# Side-chain swaps in a minibinder against NimA

The target is nitroimidazole reductase NimA from Nocardiaceae, of the pyridoxamine 5'-phosphate oxidase superfamily.

Target sequence: MSEPVTHPGGEPLSEDRCWEHLATSNLGRLIVVVEGRPEVFPVNYAVGDRTVVFRTGEGDKLAELTVYPNIAFEVDHVDETLAWSVVLHGRARTLTHYDEIQRAEELDLHAWAPGEKYNFVVIEPADLTGRRFTRTPA

Starting binder sequence: GVEDMTPREQAEYVVKLAEEYIERHKHLGKNNPKVRYAYTLYYHAKFYLEYGVGVEDHFPMFIEFLKQ

Structure prediction before any mutation:
Amino acid sequence: MSEPVTHPGGEPLSEDRCWEHLATSNLGRLIVVVEGRPEVFPVNYAVGDRTVVFRTGEGDKLAELTVYPNIAFEVDHVDETLAWSVVLHGRARTLTHYDEIQRAEELDLHAWAPGEKYNFVVIEPADLTGRRFTRTPA
Amino acid sequence: GVEDMTPREQAEYVVKLAEEYIERHKHLGKNNPKVRYAYTLYYHAKFYLEYGVGVEDHFPMFIEFLKQ
């Protein structure tokens, strides 16, 4: 009998599998490029309808996203049986319409601090790439 | 009218209207969806006043809501 196919560099994930994996986590890294310099921010996120959504306050991070909305976003996971990563490139957009905001309020998002972060940012994806590694059986 | 205002004037008006809206509706509690939205609009306007960027092209929509 042939052994299961293994991929030493991991299996590429389809777009659907990327979204499935993203939906299992809630912490990612937002990368904003400010005049050629990448800035990296951990964010708590939720998956919307094939989008990534997070809350933010009204500081320099929101200003940077407003000026430099083309971003990357990364999530990964590692446990005893499985590792995966997803990188998304997309465009950040701040939500302003009541109905969009109410839908975003229904997502399971928690402010990093107990005070209120009133801004929602959605990442509208241009592309996703992902890889998954499984453990070799002992 | 609103269309004759600069974005800065519109932002200042959004701040004023949002404060009034929140006061009128404070009995509904801070978790009421429309009260939360009014805070969001307030902070967008304050952000514009501080940073000179933001969602200023949406301020007329904010004003329309906040006048209710």

All structures and binding outcomes here are predictions from modelled interfaces, not measurements.

## Round 1

Swapping lysine 46 to methionine in the binder's second helix is expected to leave the complex about as stable as before. Neither side chain keeps hold of the target, which may explain why the charge is dispensable. The starting design stays.

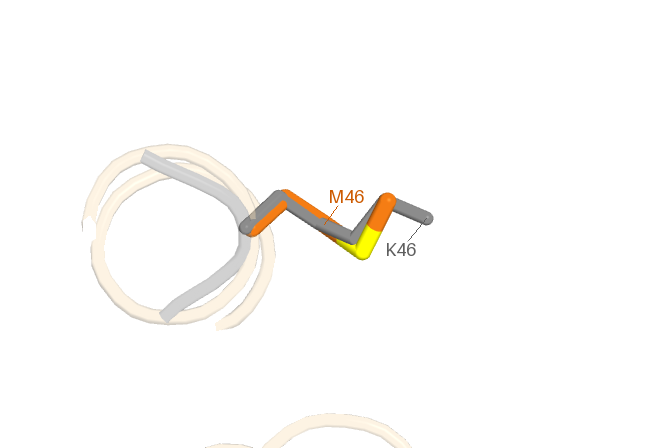
Lysine 46 to methionine, with no target residue near enough to draw; close-ups show old side chains in gray, new ones in orange and target residues in blue. These views use one predicted model apiece and draw its polar contacts as dashes; the text counts only contacts that most of the models share.

## Round 2

Following the swaps of tyrosine 37 to tryptophan, phenylalanine 47 to leucine and valine 55 to phenylalanine, predicted binding is much weaker. Binder Tyr37 normally hydrogen-bonds to the backbone of target Thr96 and Tyr98, while binder Phe47 and Val55 rest on target Leu62 and Thr96, respectively. Tryptophan lacks tyrosine's hydroxyl, but the variant cannot be placed reliably and no single swap can be blamed. All are dropped.

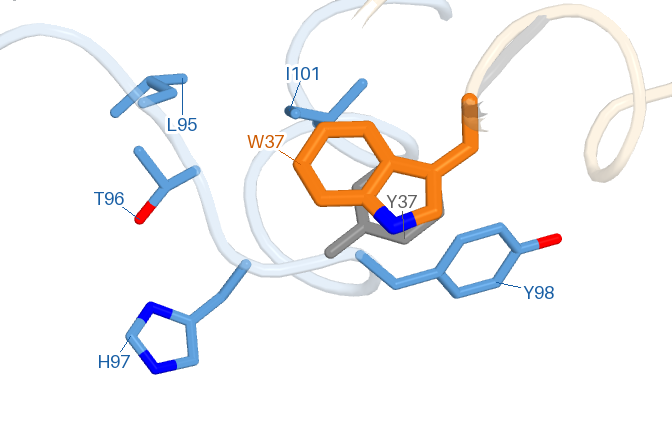
Tyrosine 37 to tryptophan, overlaid on the earlier pose, near target Thr96, His97, Tyr98 and Ile101.

## Round 3

Arginine 36 to glutamine, in the second helix, is likely detrimental to binding relative to the best design so far. The neutral amide gives up a salt bridge with target Glu105, and binder Tyr39 and Thr40 lose touch with target Tyr118. The bridge apparently outweighs any repulsion from target Arg55, and arginine stays.

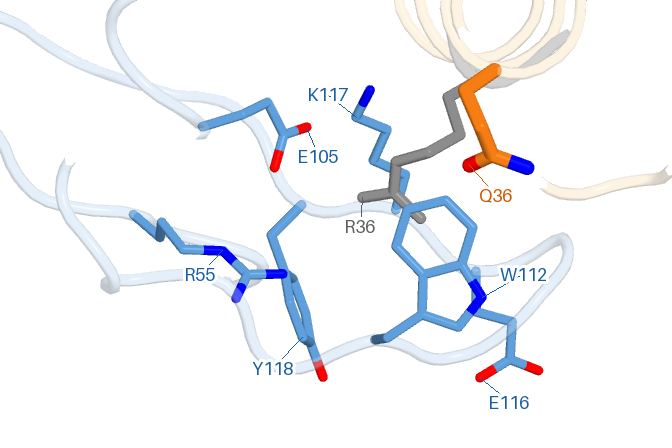
Arginine 36 to glutamine, near target Arg55, Glu105 and Tyr118.

## Round 4

Judged against the best design so far, lysine 34 to isoleucine confers diminished predicted binding. Both side chains lean on target Tyr98 from the second helix. Binder Phe47 loses contact with target Glu58, but the contacts offer no clear explanation. Lysine is retained.

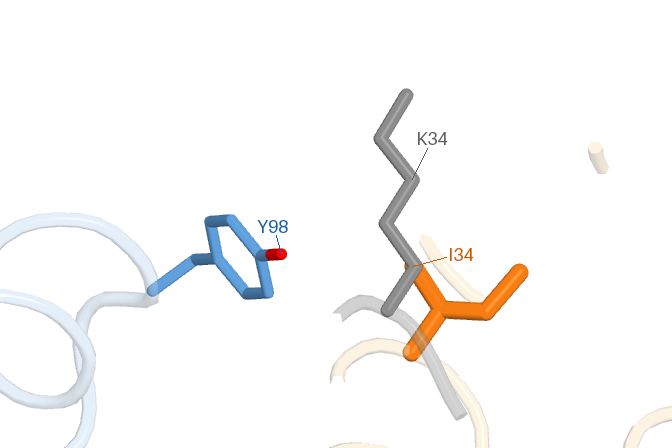
Lysine 34 to isoleucine, beside target Tyr98.

## Round 5

In the tyrosine 39 to arginine variant, the modelled interaction is roughly preserved. Arginine takes over this helix position's contact with target Tyr118, suggesting that an aromatic ring is unnecessary. Binder Tyr43 and Phe47 lose target Glu58, while Phe47 gains target Gly59. The swap is not adopted.

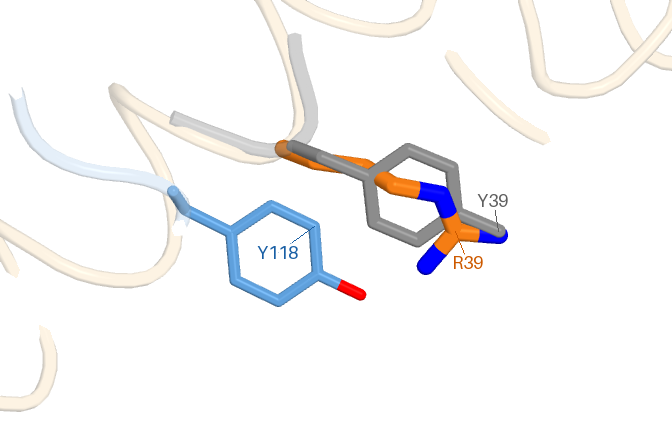
Tyrosine 39 to arginine, beside target Tyr118.

## Round 6

In silico, proline 33 to alanine should hardly alter affinity. Both residues only graze target Tyr98 and Gln102 from the second helix, so little seems to be at stake. Proline remains.

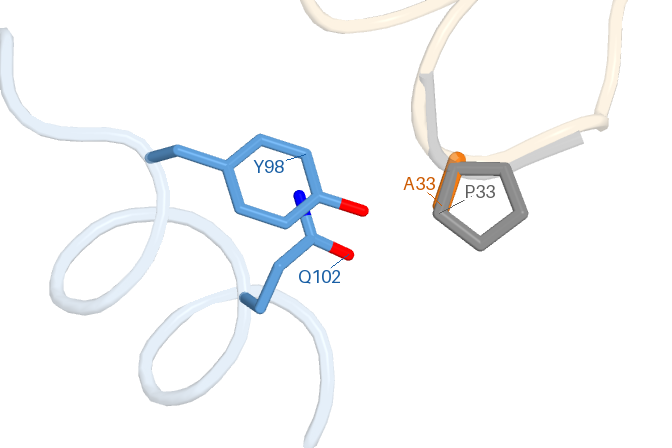
Proline 33 to alanine, near target Tyr98 and Gln102.

## Round 7

Swapping phenylalanine 47 to threonine, tyrosine 51 to threonine and methionine 61 to histidine is expected to leave complex stability essentially unchanged. Binder Thr47 gains a hydrogen bond to the backbone of target Gly59, and binder His61, in the third helix, gains one to target His97. Binder Thr51 forfeits tyrosine's bond to target Asp60. Gains and losses may cancel, and none of the swaps is kept.

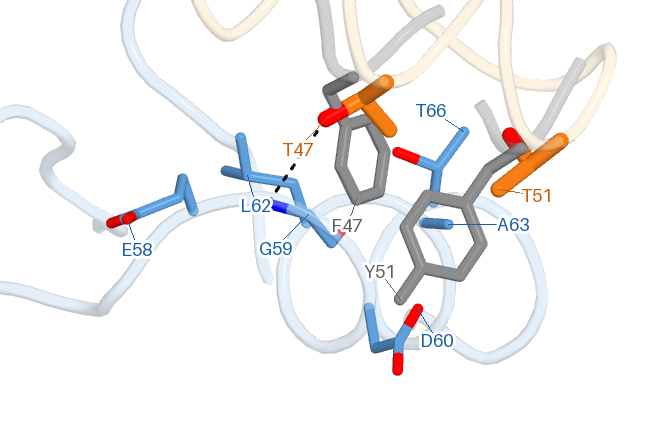
Phenylalanine 47 and tyrosine 51 to threonine, near target Gly59, Asp60, Leu62 and Ala63.

## Round 8

Following proline 33 to tyrosine, arginine 36 to glutamate and glycine 54 to leucine, the binder is predicted to bind far more weakly. No dependable pose emerges. Binder Glu36 would face the like charge of target Glu105, while the other swaps add bulk where the binder only brushes target Tyr98, Gln102 and Thr66. Any could contribute, and all are discarded.

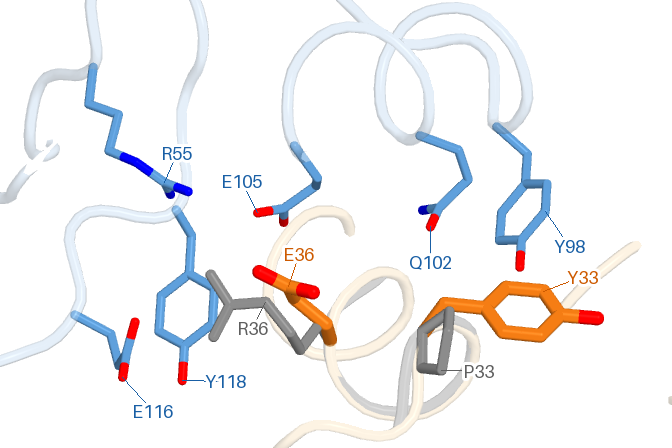
Arginine 36 to glutamate and proline 33 to tyrosine, overlaid on the earlier pose, near target Arg55, Tyr98, Gln102 and Glu105.

## Round 9

Combining tyrosine 39 to arginine, tyrosine 43 to histidine and lysine 46 to methionine, all in the second helix, is likely beneficial for binding. Binder Arg39 still meets target Tyr118, binder His43 keeps target Glu58 and Tyr118, and binder Met46 has no lasting partner. Binder Val55 gains target Thr94, but hydrogen bonds to target Tyr118 and Asp60 disappear, so the contacts do not explain the gain.

The swaps at 39 and 46 are each neutral alone, which hints at His43 without excluding a joint effect. The trio becomes the best design so far.

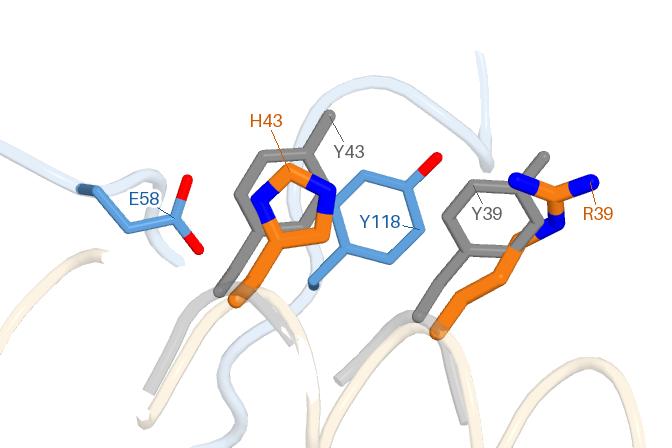
Tyrosine 43 to histidine and tyrosine 39 to arginine, beside target Glu58 and Tyr118.

## Round 10

Against this updated design, phenylalanine 47 to glutamine confers improved predicted binding. Glutamine retains contact with target Glu58 and Leu62 and adds a hydrogen bond to the backbone of target Gly59. Binder Thr40 and His44 also gain backbone bonds to target Tyr118 and Leu95. A long polar side chain seems to suit this loop edge by combining reach with hydrogen bonding. Gln47 is carried forward.

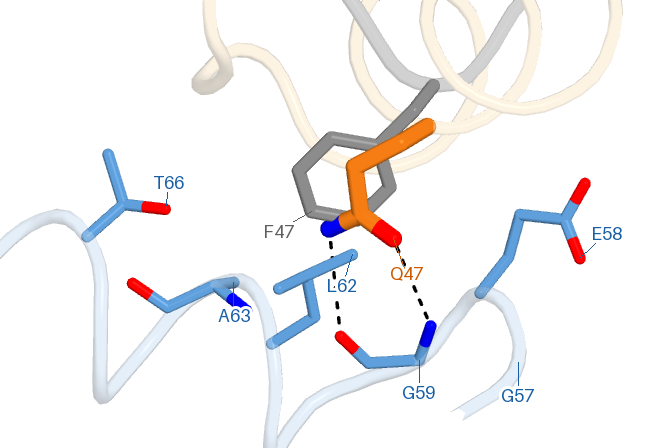
Phenylalanine 47 to glutamine, near target Glu58, Gly59, Leu62 and Ala63.

## Round 11

In the histidine 58 to leucine variant, the modelled interaction is greatly weakened. Leucine lies against target Thr96 and His97 from the third helix but cannot reproduce histidine's hydrogen bond to Thr96. Binder His44 also loses its bonds to target Leu95 and Asn119. Nonpolar contact appears a poor substitute here, so His58 stays.

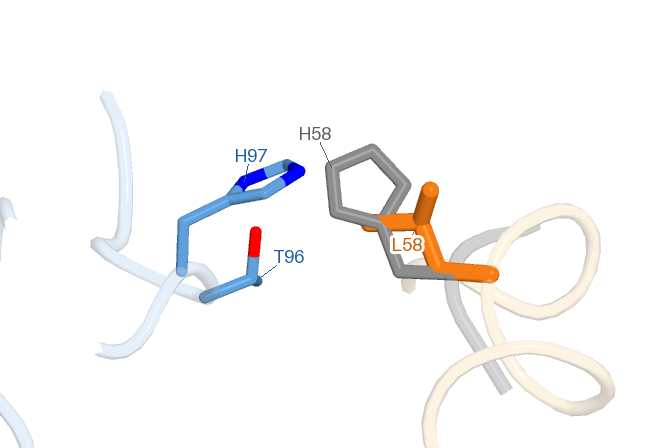
Histidine 58 to leucine, beside target Thr96 and His97.

## Round 12

In silico, arginine 36 to histidine, arginine 39 to asparagine and tyrosine 51 to tryptophan should together lower affinity. Binder His36 replaces the salt bridge to target Glu105 with a hydrogen bond. Binder Asn39 keeps target Tyr118, while binder Trp51 trades target Glu58 for Asp60. The lost bridge echoes round 3, although its share cannot be isolated. None is kept.

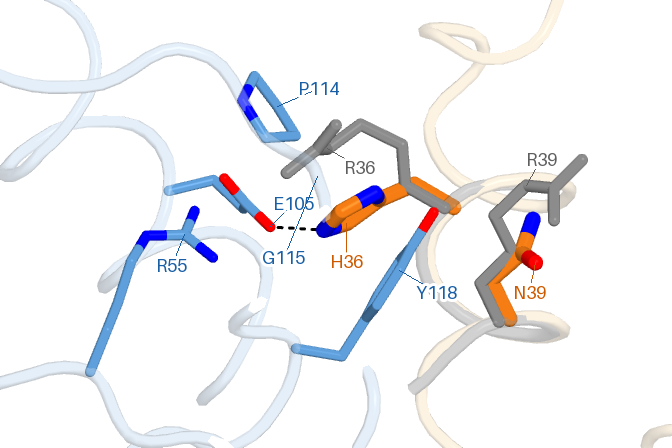
Arginine 36 to histidine and arginine 39 to asparagine, near target Arg55, Glu105 and Tyr118.

## Round 13

Swapping histidine 44 to asparagine in the second helix is expected to strengthen the complex. Asparagine keeps the hydrogen bond to target Asn119 and gives up one to the backbone of target Leu95, while binder Thr40 gains contact with target Ile101. The smaller side chain may let the helix settle more snugly. Asn44 joins the best design so far.

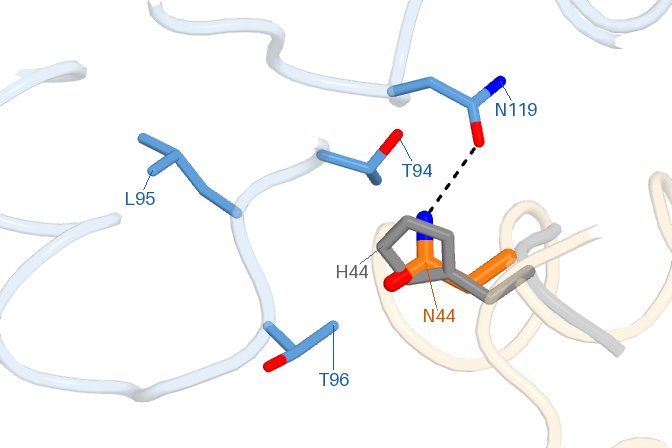
Histidine 44 to asparagine, near target Leu95, Thr96 and Asn119.

## Round 14

Following arginine 39 to lysine, tyrosine 51 to asparagine and valine 53 to leucine, predicted binding is much weaker. Binder Lys39 disengages from target Tyr118, and binder Asn51 from target Glu58, Gly59 and Asp60. In the binder's loop, Leu53 exchanges target Ala63 and Thr66 for Glu64. Binder Gln47 also loses its backbone bond. These losses probably add up, and the set is dropped.

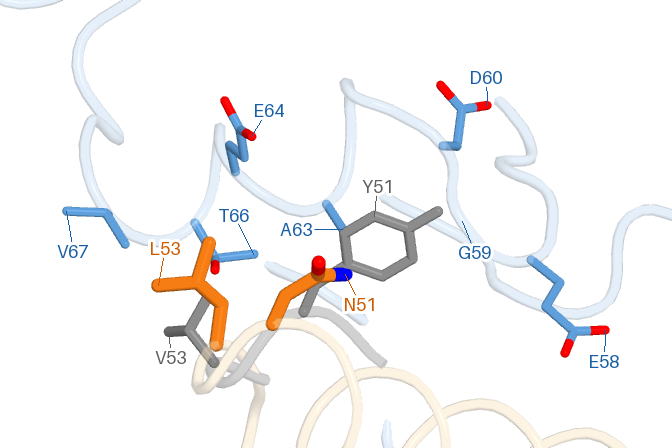
Valine 53 to leucine and tyrosine 51 to asparagine, near target Asp60, Ala63, Glu64, Thr66 and Val67.

## Round 15

Glycine 54 to arginine is likely very detrimental to binding. Glycine skims target Thr66, whereas arginine finds no stable partner. Binder Val53 loses target Thr66, and binder Gln47 loses its bond to target Gly59. The binder's loop may need a backbone conformation that glycine adopts most easily, and Gly54 stays.

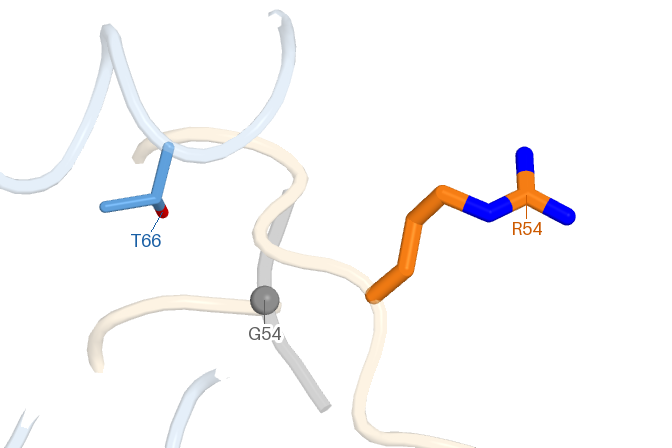
Glycine 54 to arginine, near target Thr66.

## Round 16

Judged against the best design so far, histidine 43 to tyrosine, methionine 61 to glutamine and phenylalanine 62 to methionine confer sharply diminished predicted binding. Binder Tyr43 lacks the hydrogen bond that His43 now makes with target Glu58. Binder Gln61 largely withdraws from target Thr96 and His97, while binder Met62 still reaches Thr96. A new salt bridge from binder Arg36 to target Glu116 apparently cannot compensate. Individual effects are unresolved, and all are discarded.

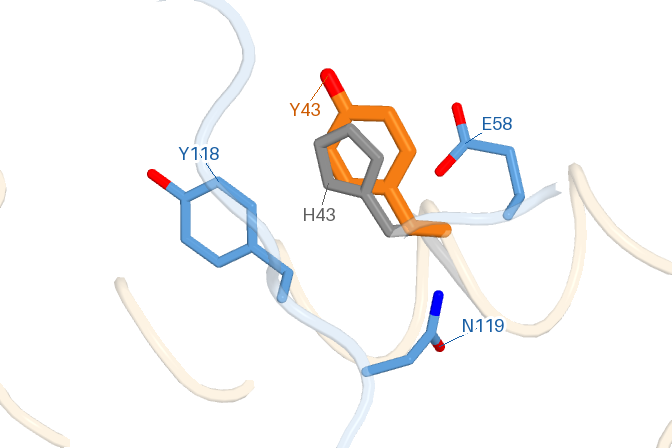
Histidine 43 to tyrosine, near target Glu58, Tyr118 and Asn119.

## Round 17

In the variant with proline 33 to tryptophan, leucine 41 to phenylalanine and glutamate 50 to tyrosine, the modelled interaction is severely weakened. The original second-helix residues have little or no target contact. Added aromatic bulk might crowd the interface or disturb the binder's fold, but without a trustworthy pose the cause is unknown. The swaps are dropped.

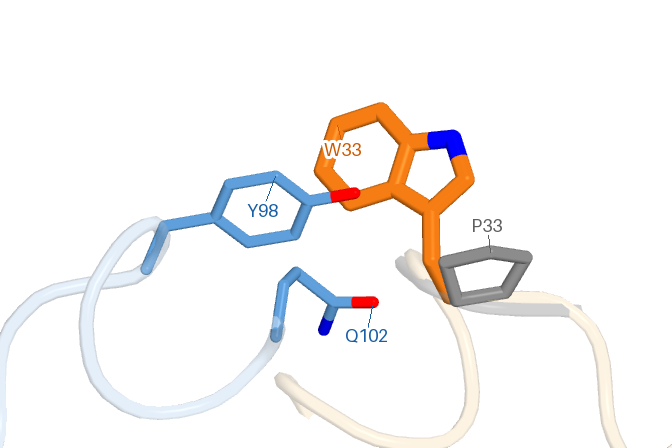
Proline 33 to tryptophan, overlaid on the earlier pose, near target Tyr98 and Gln102.

## Round 18

In silico, threonine 40 to glutamate should lower affinity substantially. Threonine nestles against target Ile101 and hydrogen-bonds to the backbone of target Tyr118. Glutamate instead forms a salt bridge with target Arg55 but approaches the like charge of target Glu105, and binder Asn44 loses its bond to target Asn119. The site seems to prefer a small, neutral residue, so Thr40 stays.

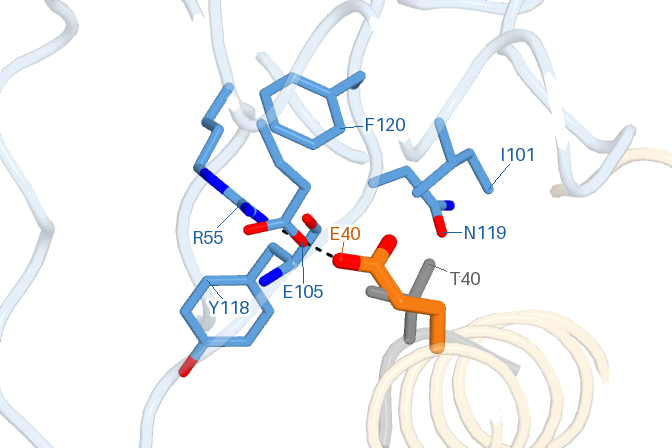
Threonine 40 to glutamate, near target Arg55, Ile101, Glu105 and Tyr118.

## Round 19

Swapping valine 55 to glutamine in the binder's loop is expected to weaken the complex. Valine rests against target Thr94 and Thr96. Glutamine adds a backbone hydrogen bond to Thr94, but binder Asn44 loses its bond to target Asn119 and binder His58 sits less closely on Thr96. The longer side chain may unsettle these neighbours, and valine is retained.

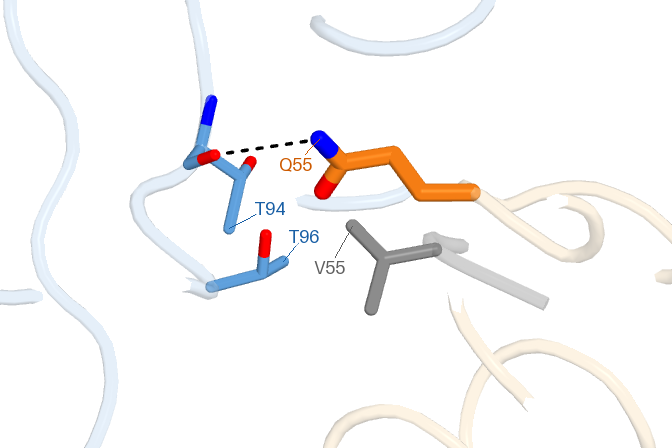
Valine 55 to glutamine, beside target Thr94 and Thr96.

## The resulting design and the target's preferences

The best design overall comes from round 13 and carries Arg39, His43, Asn44, Met46 and Gln47. Its interface is modelled with confidence, and it is predicted to bind far better than the starting design.

Final binder sequence: GVEDMTPREQAEYVVKLAEEYIERHKHLGKNNPKVRYARTLYHNAMQYLEYGVGVEDHFPMFIEFLKQ

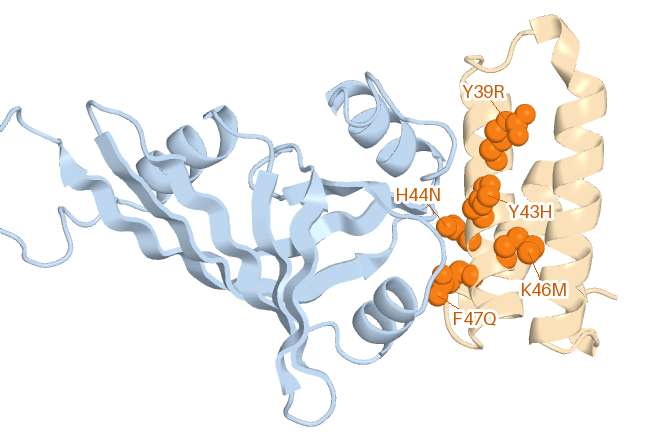
The final complex, with the target in pale blue, the binder in pale orange and side chains changed from the start as orange spheres.

The predictions favor a second helix with well-fitted polar side chains. On the binder, that means positively charged Arg36 opposite target Glu105, small Thr40 beside target Ile101 and Tyr118, compact Asn44 at target Asn119, and long Gln47 at the Gly59 backbone. Binder Lys34 is preferred over isoleucine beside target Tyr98. Binder Tyr37 at target Thr96 and Tyr98, and binder His43 at target Glu58, also appear valuable, although neither is tested alone.

In the binder's loop and third helix, the predictions favor flexible Gly54, compact Val55 and a hydrogen-bonding His58 at target Thr96, with Tyr51, Val53, Met61 and Phe62 supplying surrounding contact. Binder positions 33, 39 and 46 tolerate the single swaps tried. The changes to avoid are removing the positive charge at 36, placing an acid at 40, replacing the histidine at 58 with a nonpolar residue, and introducing several bulky residues at once. A new hydrogen bond or salt bridge does not appear to help when it costs the neighbouring contacts.